# Mutating a nanobody against ketohydroxyglutarate aldolase

## The starting design

The target was ketohydroxyglutarate aldolase from Pseudonocardiaceae, possibly a single domain of it, and the binder was a 123-residue nanobody. All structures and changes in binding described here were predicted by computation, and none was confirmed by measurement.

Target sequence: MTHRILVTLDDTGLSHLDKVVADLREAGMRIEQVIEPVGTITGSAPEEALAAVQEVEGVDYVEPEQAPYQLPDPDSDIQ

Starting nanobody: QVQLVESGGGLVQAGGSLRLSCAASGRTSNILFDAWFRQAPGKEREFVAAVFRRDSTQYADSVKGRFTISRDNAKNTVFLQMNSLKPEDTAVYYCAALSFDPSRDSGDSEMYWGQGTQVTVSS

This is the structural model for those sequences.
């Protein structure tokens, strides 16, 4: 139920990085790395916290280690 | 484990163009973003450009409008098209990829690096 995730930041998030990190922790994310030049934060969160993580002000989107949409090529029967 | 190999560096005159390539091998399916960094002599390694799995991009302010990062997933290759080159762009350029460490069950993300390729822009 815990997912390794990458969080990307919008311009607002980049402008107040310390607050975004604190808010992500409050939402249930364990912070591992902050890669400020790229505008990303890595870590982990339980599945039930992912919606709250996405709603943190300054977050652009949340990318799990495995894409939440794990479909093969729709035209292929082989995986 | 991801291995990255850069190519395409060289000597070019100011105003010219170069295209760098970065071929990836190993466990490439879990790469979250690919990026280019550069390091000039006596300076810290600095971010240049990144492309994310969802195809969004980020650029350092110093290269916006001049450099374009792209990716060919079928070939596991990332490119950096560098136009309008300036002497200030002279550096060793490193390809990088961020992935979670596959050798650990609960793991930290890991940044994998290529060996670097020299770009020299003469005035």
């Amino acid at each position: 139920m815990t997912h390794r995730i990458l969080v990307t930041l919008d311009d607002t998030g980049l402008s107040h990085l310390d607050k975004v990190v604190a808010d992500l922790r409050e939402a249930g994310m364990r912070i591992e790395q902050v890669i400020e030049p790229v505008g990303t934060i890595t870590g982990s969160a339980p599945e039930e916290a992912l919606a709250a993580v996405q709603e943190v002000e300054g977050v652009d989107y949340v990318e799990p280690e495995q894409a939440p949409y794990q479909l093969p090529d729709p035209d292929s029967d082989i995986q | 484990q991801v291995q990255l190999v850069e190519s395409g560096g060289g000597l070019v005159q100011a105003g010219g163009s170069l295209r760098l390539s970065c071929a990836a091998s190993g466990r490439t399916s879990n790469i979250l973003f690919d990026a280019w960094f550069r390091q000039a002599p006596g300076k810290e390694r600095e971010f240049v450009a990144a492309v994310f799995r969802r195809d969004s991009t980020q650029y350092a302010d110093s290269v916006k409008g001049r450099f374009t990062i792209s990716r060919d997933n079928a070939k596991n290759t990332v490119f950096l098209q560098m136009n309008s080159l300036k002497p200030e762009d002279t550096a060793v350029y490193y390809c990088a990829a961020l992935s979670f460490d596959p050798s650990r069950d609960s793991g930290d993300s890991e940044m994998y690096w290529g060996q670097g390729t020299q770009v020299t822009v003469s005035s």

Residues are numbered sequentially along each chain, without an antibody numbering scheme.

The nanobody lay against the target's strands and an adjoining helical stretch, using all three complementarity-determining regions (CDRs). Its Leu32, Phe33, Phe47, Phe52, Leu98 and Met111 covered a largely nonpolar patch formed by target Leu6, Thr8, Ile35, Pro37, Val38 and Thr40. In CDR2, Arg53 and Arg54 formed salt bridges to target Glu63 and Asp60, respectively. In CDR3, Phe100 rested against target Arg4, Ile5 and Glu65, while Ser109 hydrogen-bonded to target Gln33 and Thr42.

Each trial made one mutation in the incumbent, the best design up to that point, and was judged against it.

## Trial 1: D108N

As a result of D108N, predicted affinity held, and the starting design remained the incumbent. Asp108 of CDR3 had lain against target Glu32, bringing two negative charges together. Neutral asparagine removed that pairing but only grazed target Arg4 and Glu32. The repulsion may have been mild, or its relief offset by the lost contact.

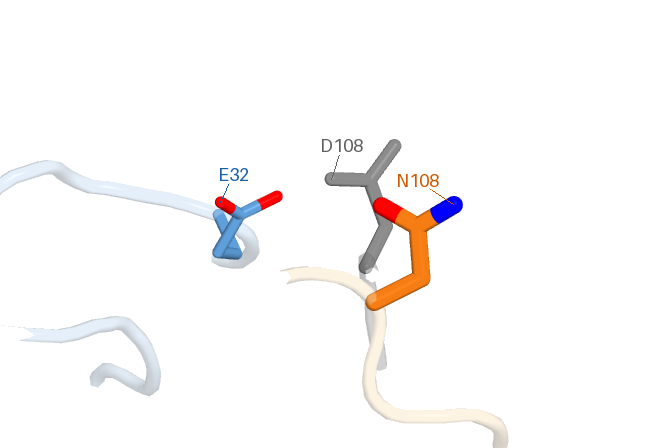
D108N near target Glu32, with the old side chain in gray, the new one in orange and target residues in blue. The close-ups each come from a single predicted structure, whose polar contacts are dashed; a bond that most other predictions lack is treated as absent in the text.

## Trial 2: Q58K

Applied to the incumbent, Q58K was predicted to favor binding and was carried forward. Gln58 of CDR2 had only brushed target Leu9 and Val38, whereas the longer lysine hydrogen-bonded to the Leu9 backbone. Binder Phe37 also met target Val38, and binder Ser56 bonded to target Tyr61, although binder Arg54 lost its bridge to Asp60. The benefit could have come from the new backbone bond or from these neighboring adjustments.

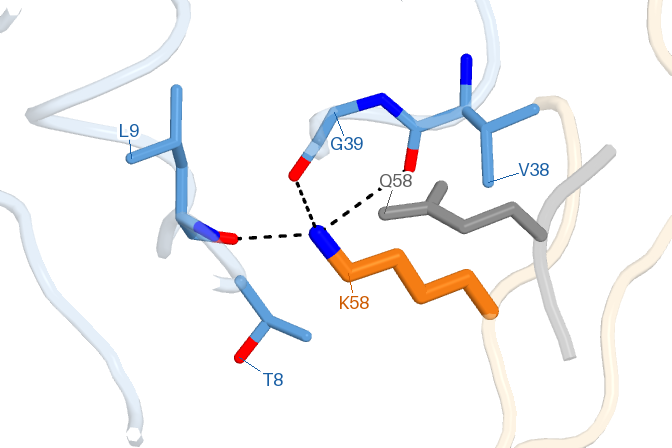
Q58K with target Thr8, Leu9, Val38 and Gly39.

## Trial 3: R54F

Introducing R54F gave looser predicted binding, and the mutation was discarded. Arg54 of CDR2 had rested on target Tyr61. The phenylalanine lay against target Glu63 and Ala67 instead, and binder Arg53 lost its close fit with Glu63. An uncharged ring probably suited this acidic edge less well than a flexible, positive side chain.

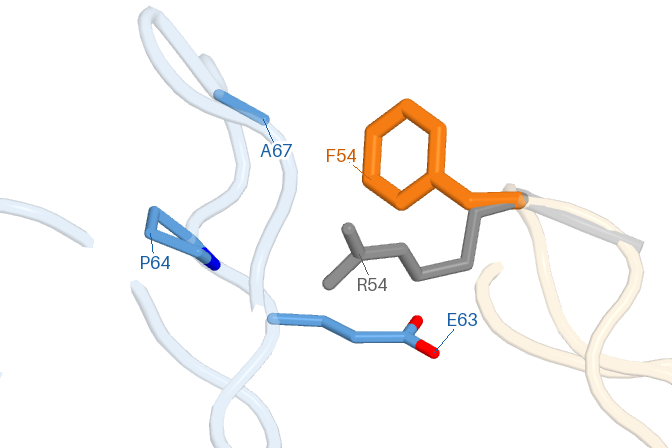
R54F with target Glu63, Pro64 and Ala67, the old binder superimposed on the new pose.

## Trial 4: F52L

F52L rendered the binder less sticky toward the target in the prediction and was not kept. Phe52 of CDR2 had spanned target Leu6, Thr8 and Thr40, but leucine reached only Thr8. The nanobody repositioned, and binder Arg53 lost its salt bridge to target Glu63. Leucine preserved hydrophobicity, so the missing property was probably the breadth of the ring.

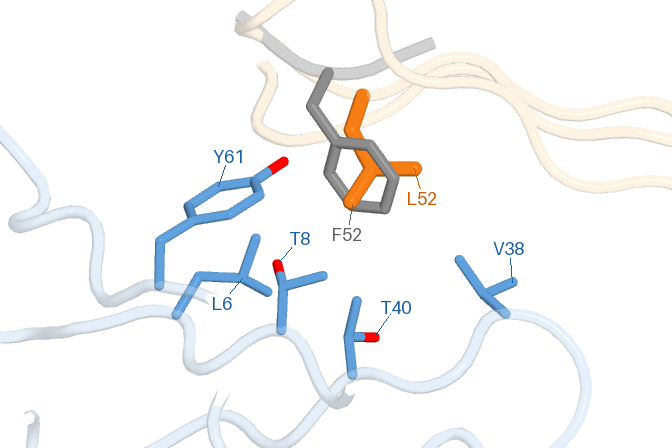
F52L with target Leu6, Thr8, Val38, Thr40 and Tyr61.

## Trial 5: K58V

The K58V variant's predicted affinity was about the same as the incumbent's, so Lys58 stayed in CDR2. Valine could not make the side-chain hydrogen bond to the target Leu9 backbone and only skimmed Pro37 and Val38. Binder Arg54 gained a bond to target Thr8, perhaps in compensation. Lysine's backbone bond therefore appeared dispensable.

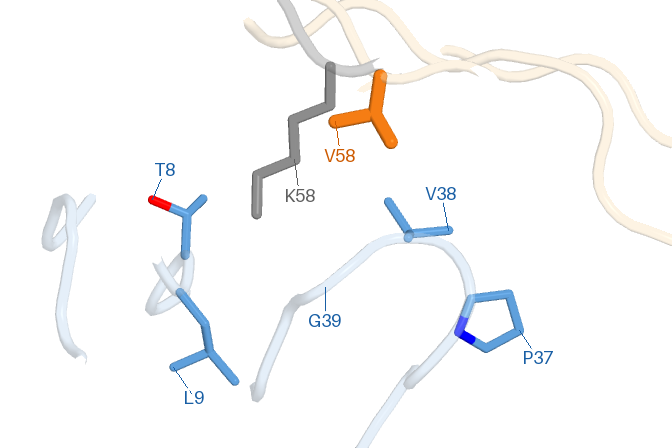
K58V with target Thr8, Leu9, Pro37, Val38 and Gly39.

## Trial 6: F100K

The F100K substitution greatly reduced predicted affinity and was rejected. Phe100 of CDR3 had nestled among target Arg4, Ile5, Thr42 and Glu65. Lysine gave up that packing and placed a positive charge beside Arg4. The binder moved, and its Ser109 lost the hydrogen bonds to target Gln33 and Thr42. Lost packing and charge repulsion probably both contributed.

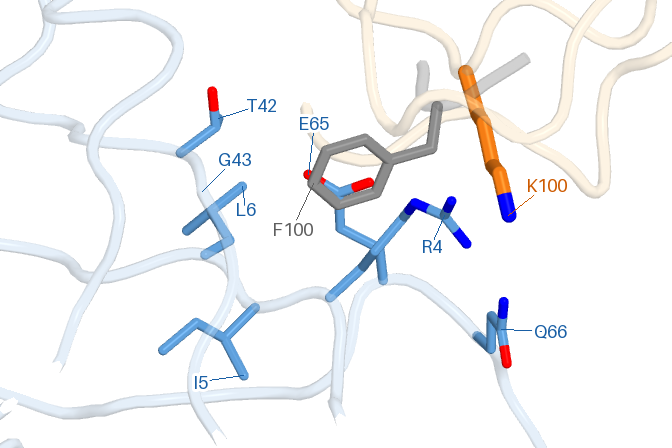
F100K with target Arg4, Ile5, Leu6, Thr42, Gly43, Glu65 and Gln66.

## Trial 7: S56D

With S56D, predicted affinity increased, and this variant became the incumbent. Ser56 of CDR2 had hydrogen-bonded to target Tyr61. Aspartate kept a hydrogen bond and also fitted against the tyrosine. A carboxylate is a good acceptor for a phenolic hydroxyl, which, together with the added contact, could explain the gain.

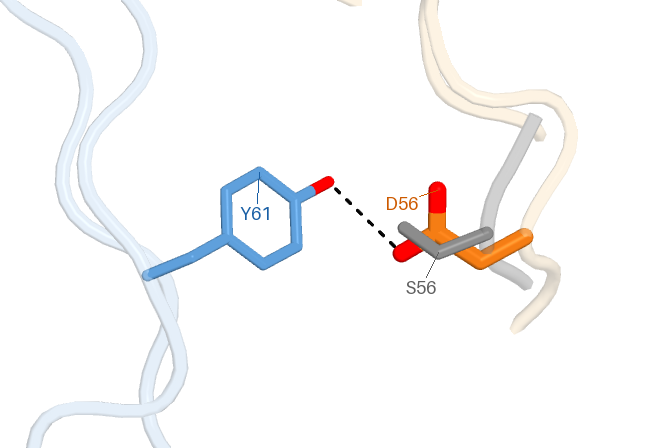
S56D with target Tyr61.

## Trial 8: F100I

Applied to the incumbent, F100I disfavored binding in the model and was dropped. Of the phenylalanine's partners on the target, Arg4, Ile5, Thr42 and Glu65, isoleucine retained only Glu65. The binder settled differently, its Asp108 gaining a salt bridge to target Arg4 while its Asp101 lost a backbone hydrogen bond there. A compact, branched hydrophobe seemed unable to replace this CDR3 ring.

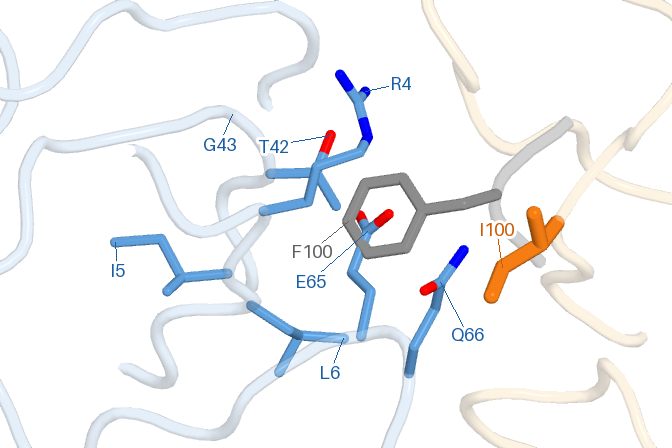
F100I with target Arg4, Ile5, Leu6, Thr42, Gly43, Glu65 and Gln66.

## Trial 9: S106Q

Introducing S106Q left predicted binding steady and the incumbent unchanged. Ser106 of CDR3 had made glancing contact with target Arg4 and Arg30, and glutamine merely grazed Arg30. Exchanging one neutral polar side chain for another at the rim of the interface apparently mattered little.

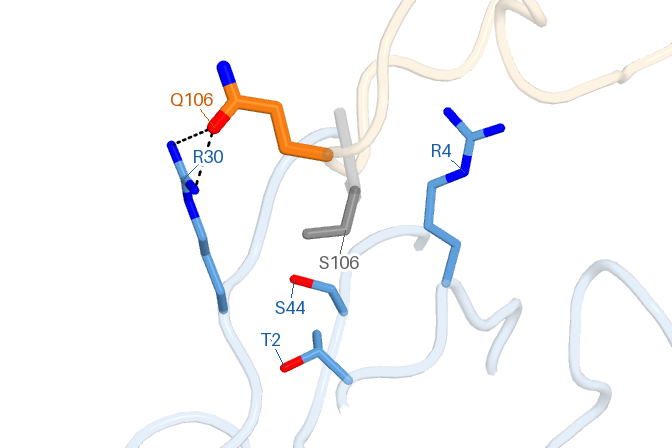
S106Q with target Thr2, Arg4, Arg30 and Ser44.

## Trial 10: D56G

D56G made the binder less sticky in the model, so Asp56 was retained in CDR2. Aspartate had both bonded to and leaned against target Tyr61, whereas glycine, lacking a side chain, kept no lasting contact with the target. This supported the inference that engaging Tyr61 was useful, although glycine may also have loosened the loop.

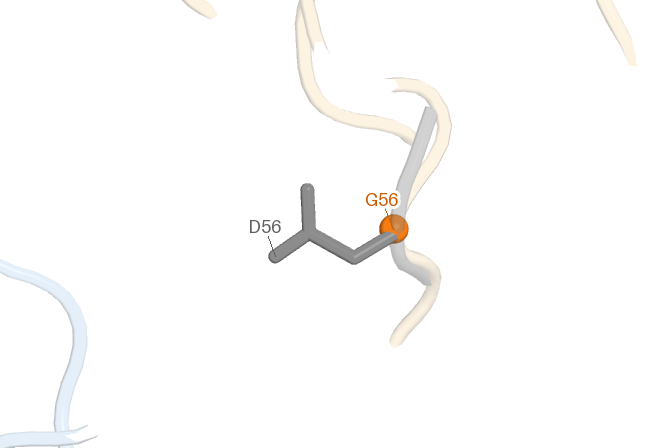
D56G, with the old binder superimposed on the new pose and no target residue near enough to be drawn.

## Trial 11: F100M

The F100M variant's predicted affinity was lower than the incumbent's, and it was set aside. Methionine preserved the phenylalanine's contacts with target Arg4, Thr42 and Glu65 but missed Ile5. Binder Ser109 also lost packing against Thr42. A flexible chain could reach much of this CDR3 site, yet probably filled it less well than a rigid, flat ring.

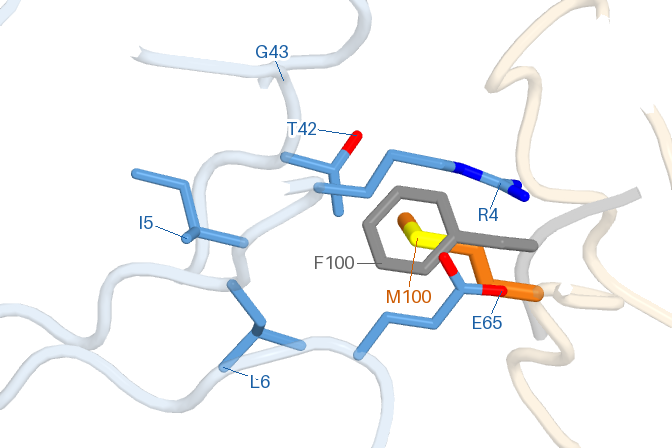
F100M with target Arg4, Ile5, Leu6, Thr42, Gly43 and Glu65.

## Trial 12: F100D

The F100D substitution reduced predicted affinity and was not adopted. Aspartate lost the ring's packing and put a negative charge near target Glu65. The nanobody shifted, and its Phe52 parted from target Thr40. With Arg4 and Glu65 both bordering the site, a charge of either sign appeared to meet a repelling neighbor.

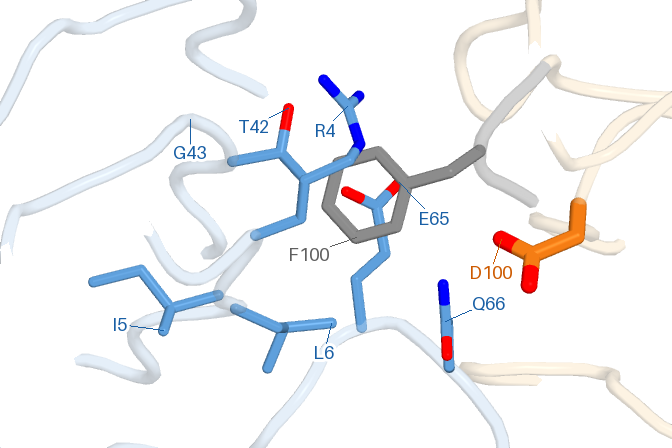
F100D with target Arg4, Ile5, Leu6, Thr42, Gly43, Glu65 and Gln66.

## Trial 13: D108Y

After D108Y, predicted affinity was essentially unchanged, and Asp108 stayed in CDR3. Tyrosine removed the negative charge beside target Glu32 but made only slight contact with that residue. As with asparagine, relieving an apparent repulsion brought no advantage, suggesting that this side chain contributed little.

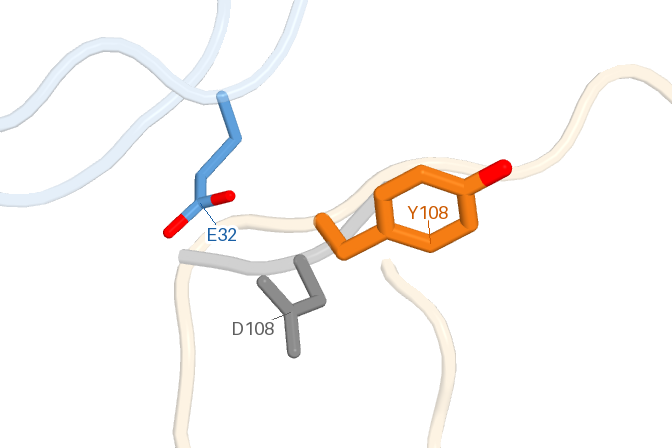
D108Y with target Glu32.

## Trial 14: F52S

Applied to the incumbent, F52S was predicted to disfavor binding strongly and was rejected. The CDR2 ring had covered target Thr8, Val38 and Thr40, while serine only brushed Tyr61. The binder changed position, its Asp56 losing packing against Tyr61 and its Lys58 the bond to the target Leu9 backbone. The penalty exceeded that of leucine, consistent with removing still more nonpolar surface.

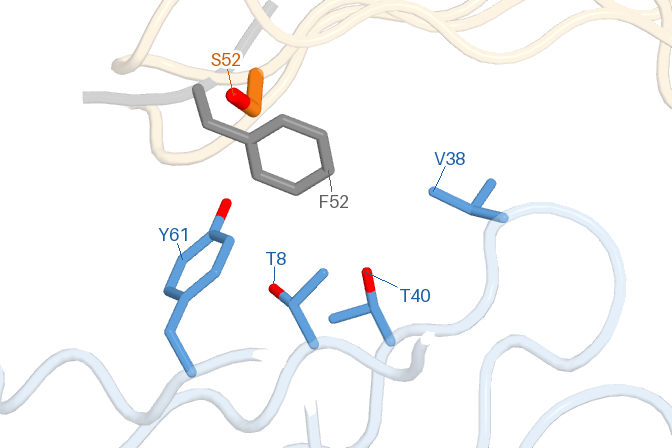
F52S with target Thr8, Val38, Thr40 and Tyr61.

## Trial 15: R54S

Introducing R54S gave much looser predicted binding, so arginine was kept in CDR2. In this incumbent, Arg54 lay against target Tyr61, hydrogen-bonded to the Val62 backbone and formed a salt bridge with Glu63. Serine contacted and bonded to Tyr61 alone, while binder Asp56 lost its own bond to that tyrosine. Phenylalanine had lacked arginine's charge, and serine also lacked its reach, which may explain the larger loss.

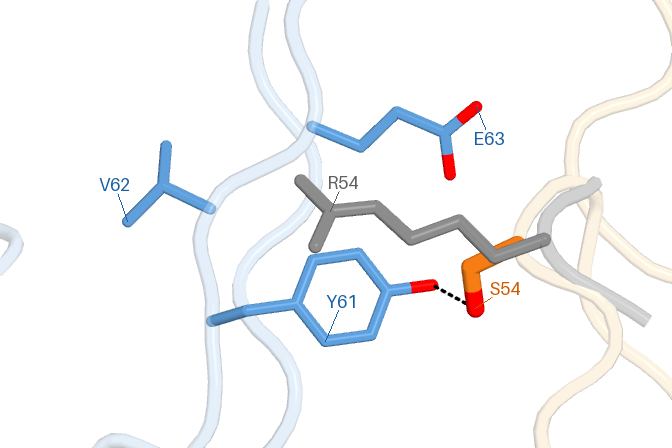
R54S with target Tyr61, Val62 and Glu63.

## Trial 16: F100W

F100W rendered the binder stickier in the prediction and was carried into the new incumbent. Tryptophan contacted the same target residues as phenylalanine: Arg4, Ile5, Thr42 and Glu65. The backbone of binder Asp108 gained a hydrogen bond to Arg4, although binder Arg54 lost its bridge to target Glu63. The larger ring probably covered the site more fully, fitting the poorer predictions for every nonaromatic replacement at this CDR3 position.

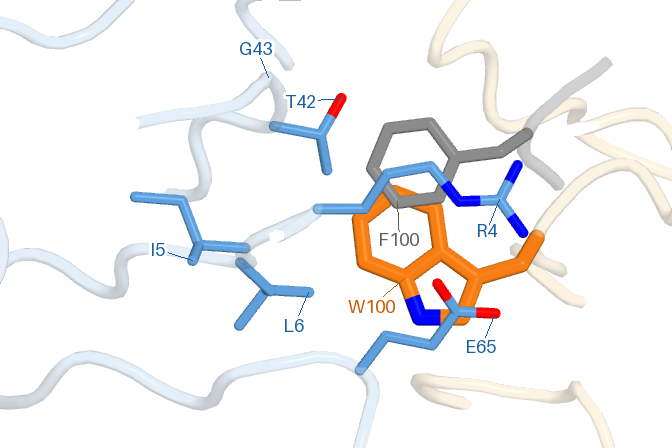
F100W with target Arg4, Ile5, Leu6, Thr42, Gly43 and Glu65.

## Trial 17: S109Q

The S109Q variant's predicted affinity was far below the incumbent's, and it was discarded. Ser109 of CDR3 had bonded to target Gln33 through its backbone and to Gln33 and Thr42 through its hydroxyl. Glutamine lost these bonds, only skimming Glu32, Gln33 and Thr42. The nanobody was displaced, and its Trp100 left target Ile5. The longer side chain probably could not fit where serine had held the loop close.

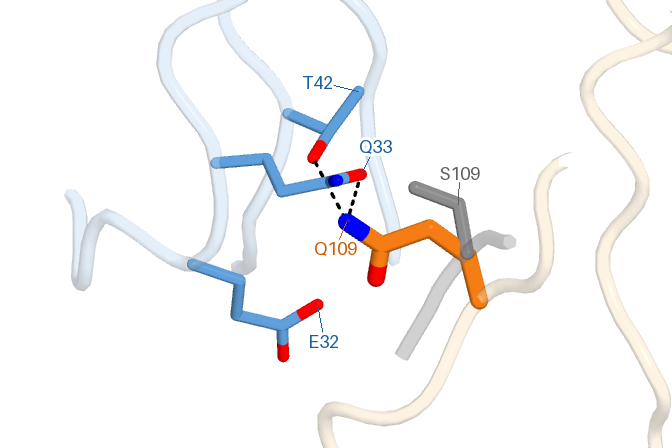
S109Q with target Glu32, Gln33 and Thr42.

## Trial 18: F52Y

The F52Y substitution reduced predicted affinity and was not retained. Phenylalanine had lain over target Thr8, Val38 and Thr40. Tyrosine lay over Leu6, Thr8 and Thr40 and added hydrogen bonds to Thr40 and the Val38 backbone. These contacts did not explain the decline, though burying a hydroxyl at this CDR2 position may have cost more than its bonds repaid.

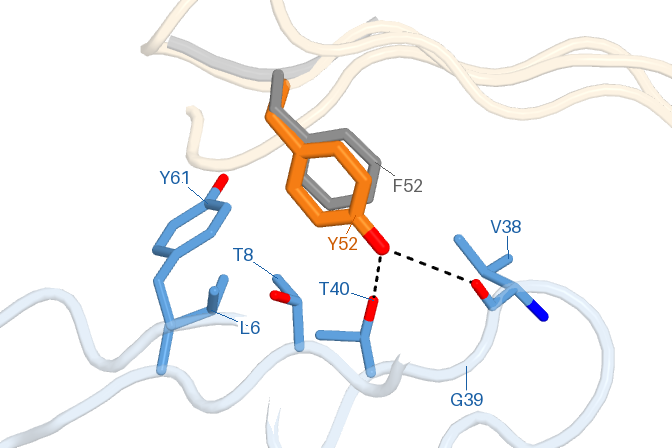
F52Y with target Leu6, Thr8, Val38, Gly39, Thr40 and Tyr61.

## Trial 19: T28W

As a result of T28W, predicted affinity decreased, and the incumbent stood. Thr28 of CDR1 had lightly touched target Ile78 and Gln79, but tryptophan found no consistent partner. The binder moved, and its Asp108 lost the backbone bond to target Arg4. The added bulk may have disturbed the fit without offering any packing in return.

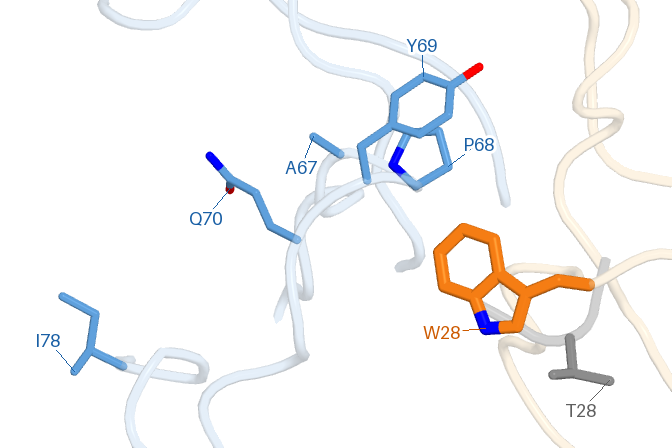
T28W with target Ala67, Pro68, Tyr69, Gln70 and Ile78.

## The resulting design

The best design combined Q58K, S56D and F100W. It was predicted to bind far better than the starting nanobody, and its interface was modelled with confidence.

Final nanobody: QVQLVESGGGLVQAGGSLRLSCAASGRTSNILFDAWFRQAPGKEREFVAAVFRRDDTKYADSVKGRFTISRDNAKNTVFLQMNSLKPEDTAVYYCAALSWDPSRDSGDSEMYWGQGTQVTVSS

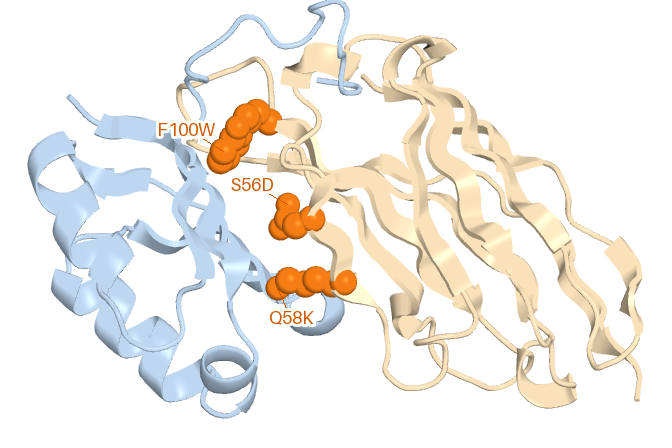
The final complex, with the target in pale blue, the binder in pale orange and the side chains that differ from the start as orange spheres.

## What this target wants from a binder

The predictions favored two aromatic anchors. Binder position 100 did best with tryptophan across target Arg4, Ile5, Thr42 and Glu65, and worse with aliphatic or charged residues. Position 52 did best with phenylalanine over target Thr8, Val38 and Thr40, where even tyrosine fell short. The surrounding nonpolar contacts from binder Leu32, Phe33, Phe47, Leu98 and Met111 were present in the final model but were not tested by mutation.

Among polar positions, the predictions favored a small hydroxyl at 109 for target Gln33 and Thr42, a long positive side chain at 54 near target Tyr61 and Glu63, and aspartate at 56 against Tyr61. Lysine at 58 improved on glutamine, but valine did about as well. Positions 106 and 108 tolerated the changes tried.

The predictions argued against shrinking either aromatic anchor, placing a charge at 100, giving up Arg54 or Asp56, lengthening Ser109 and adding bulk at 28.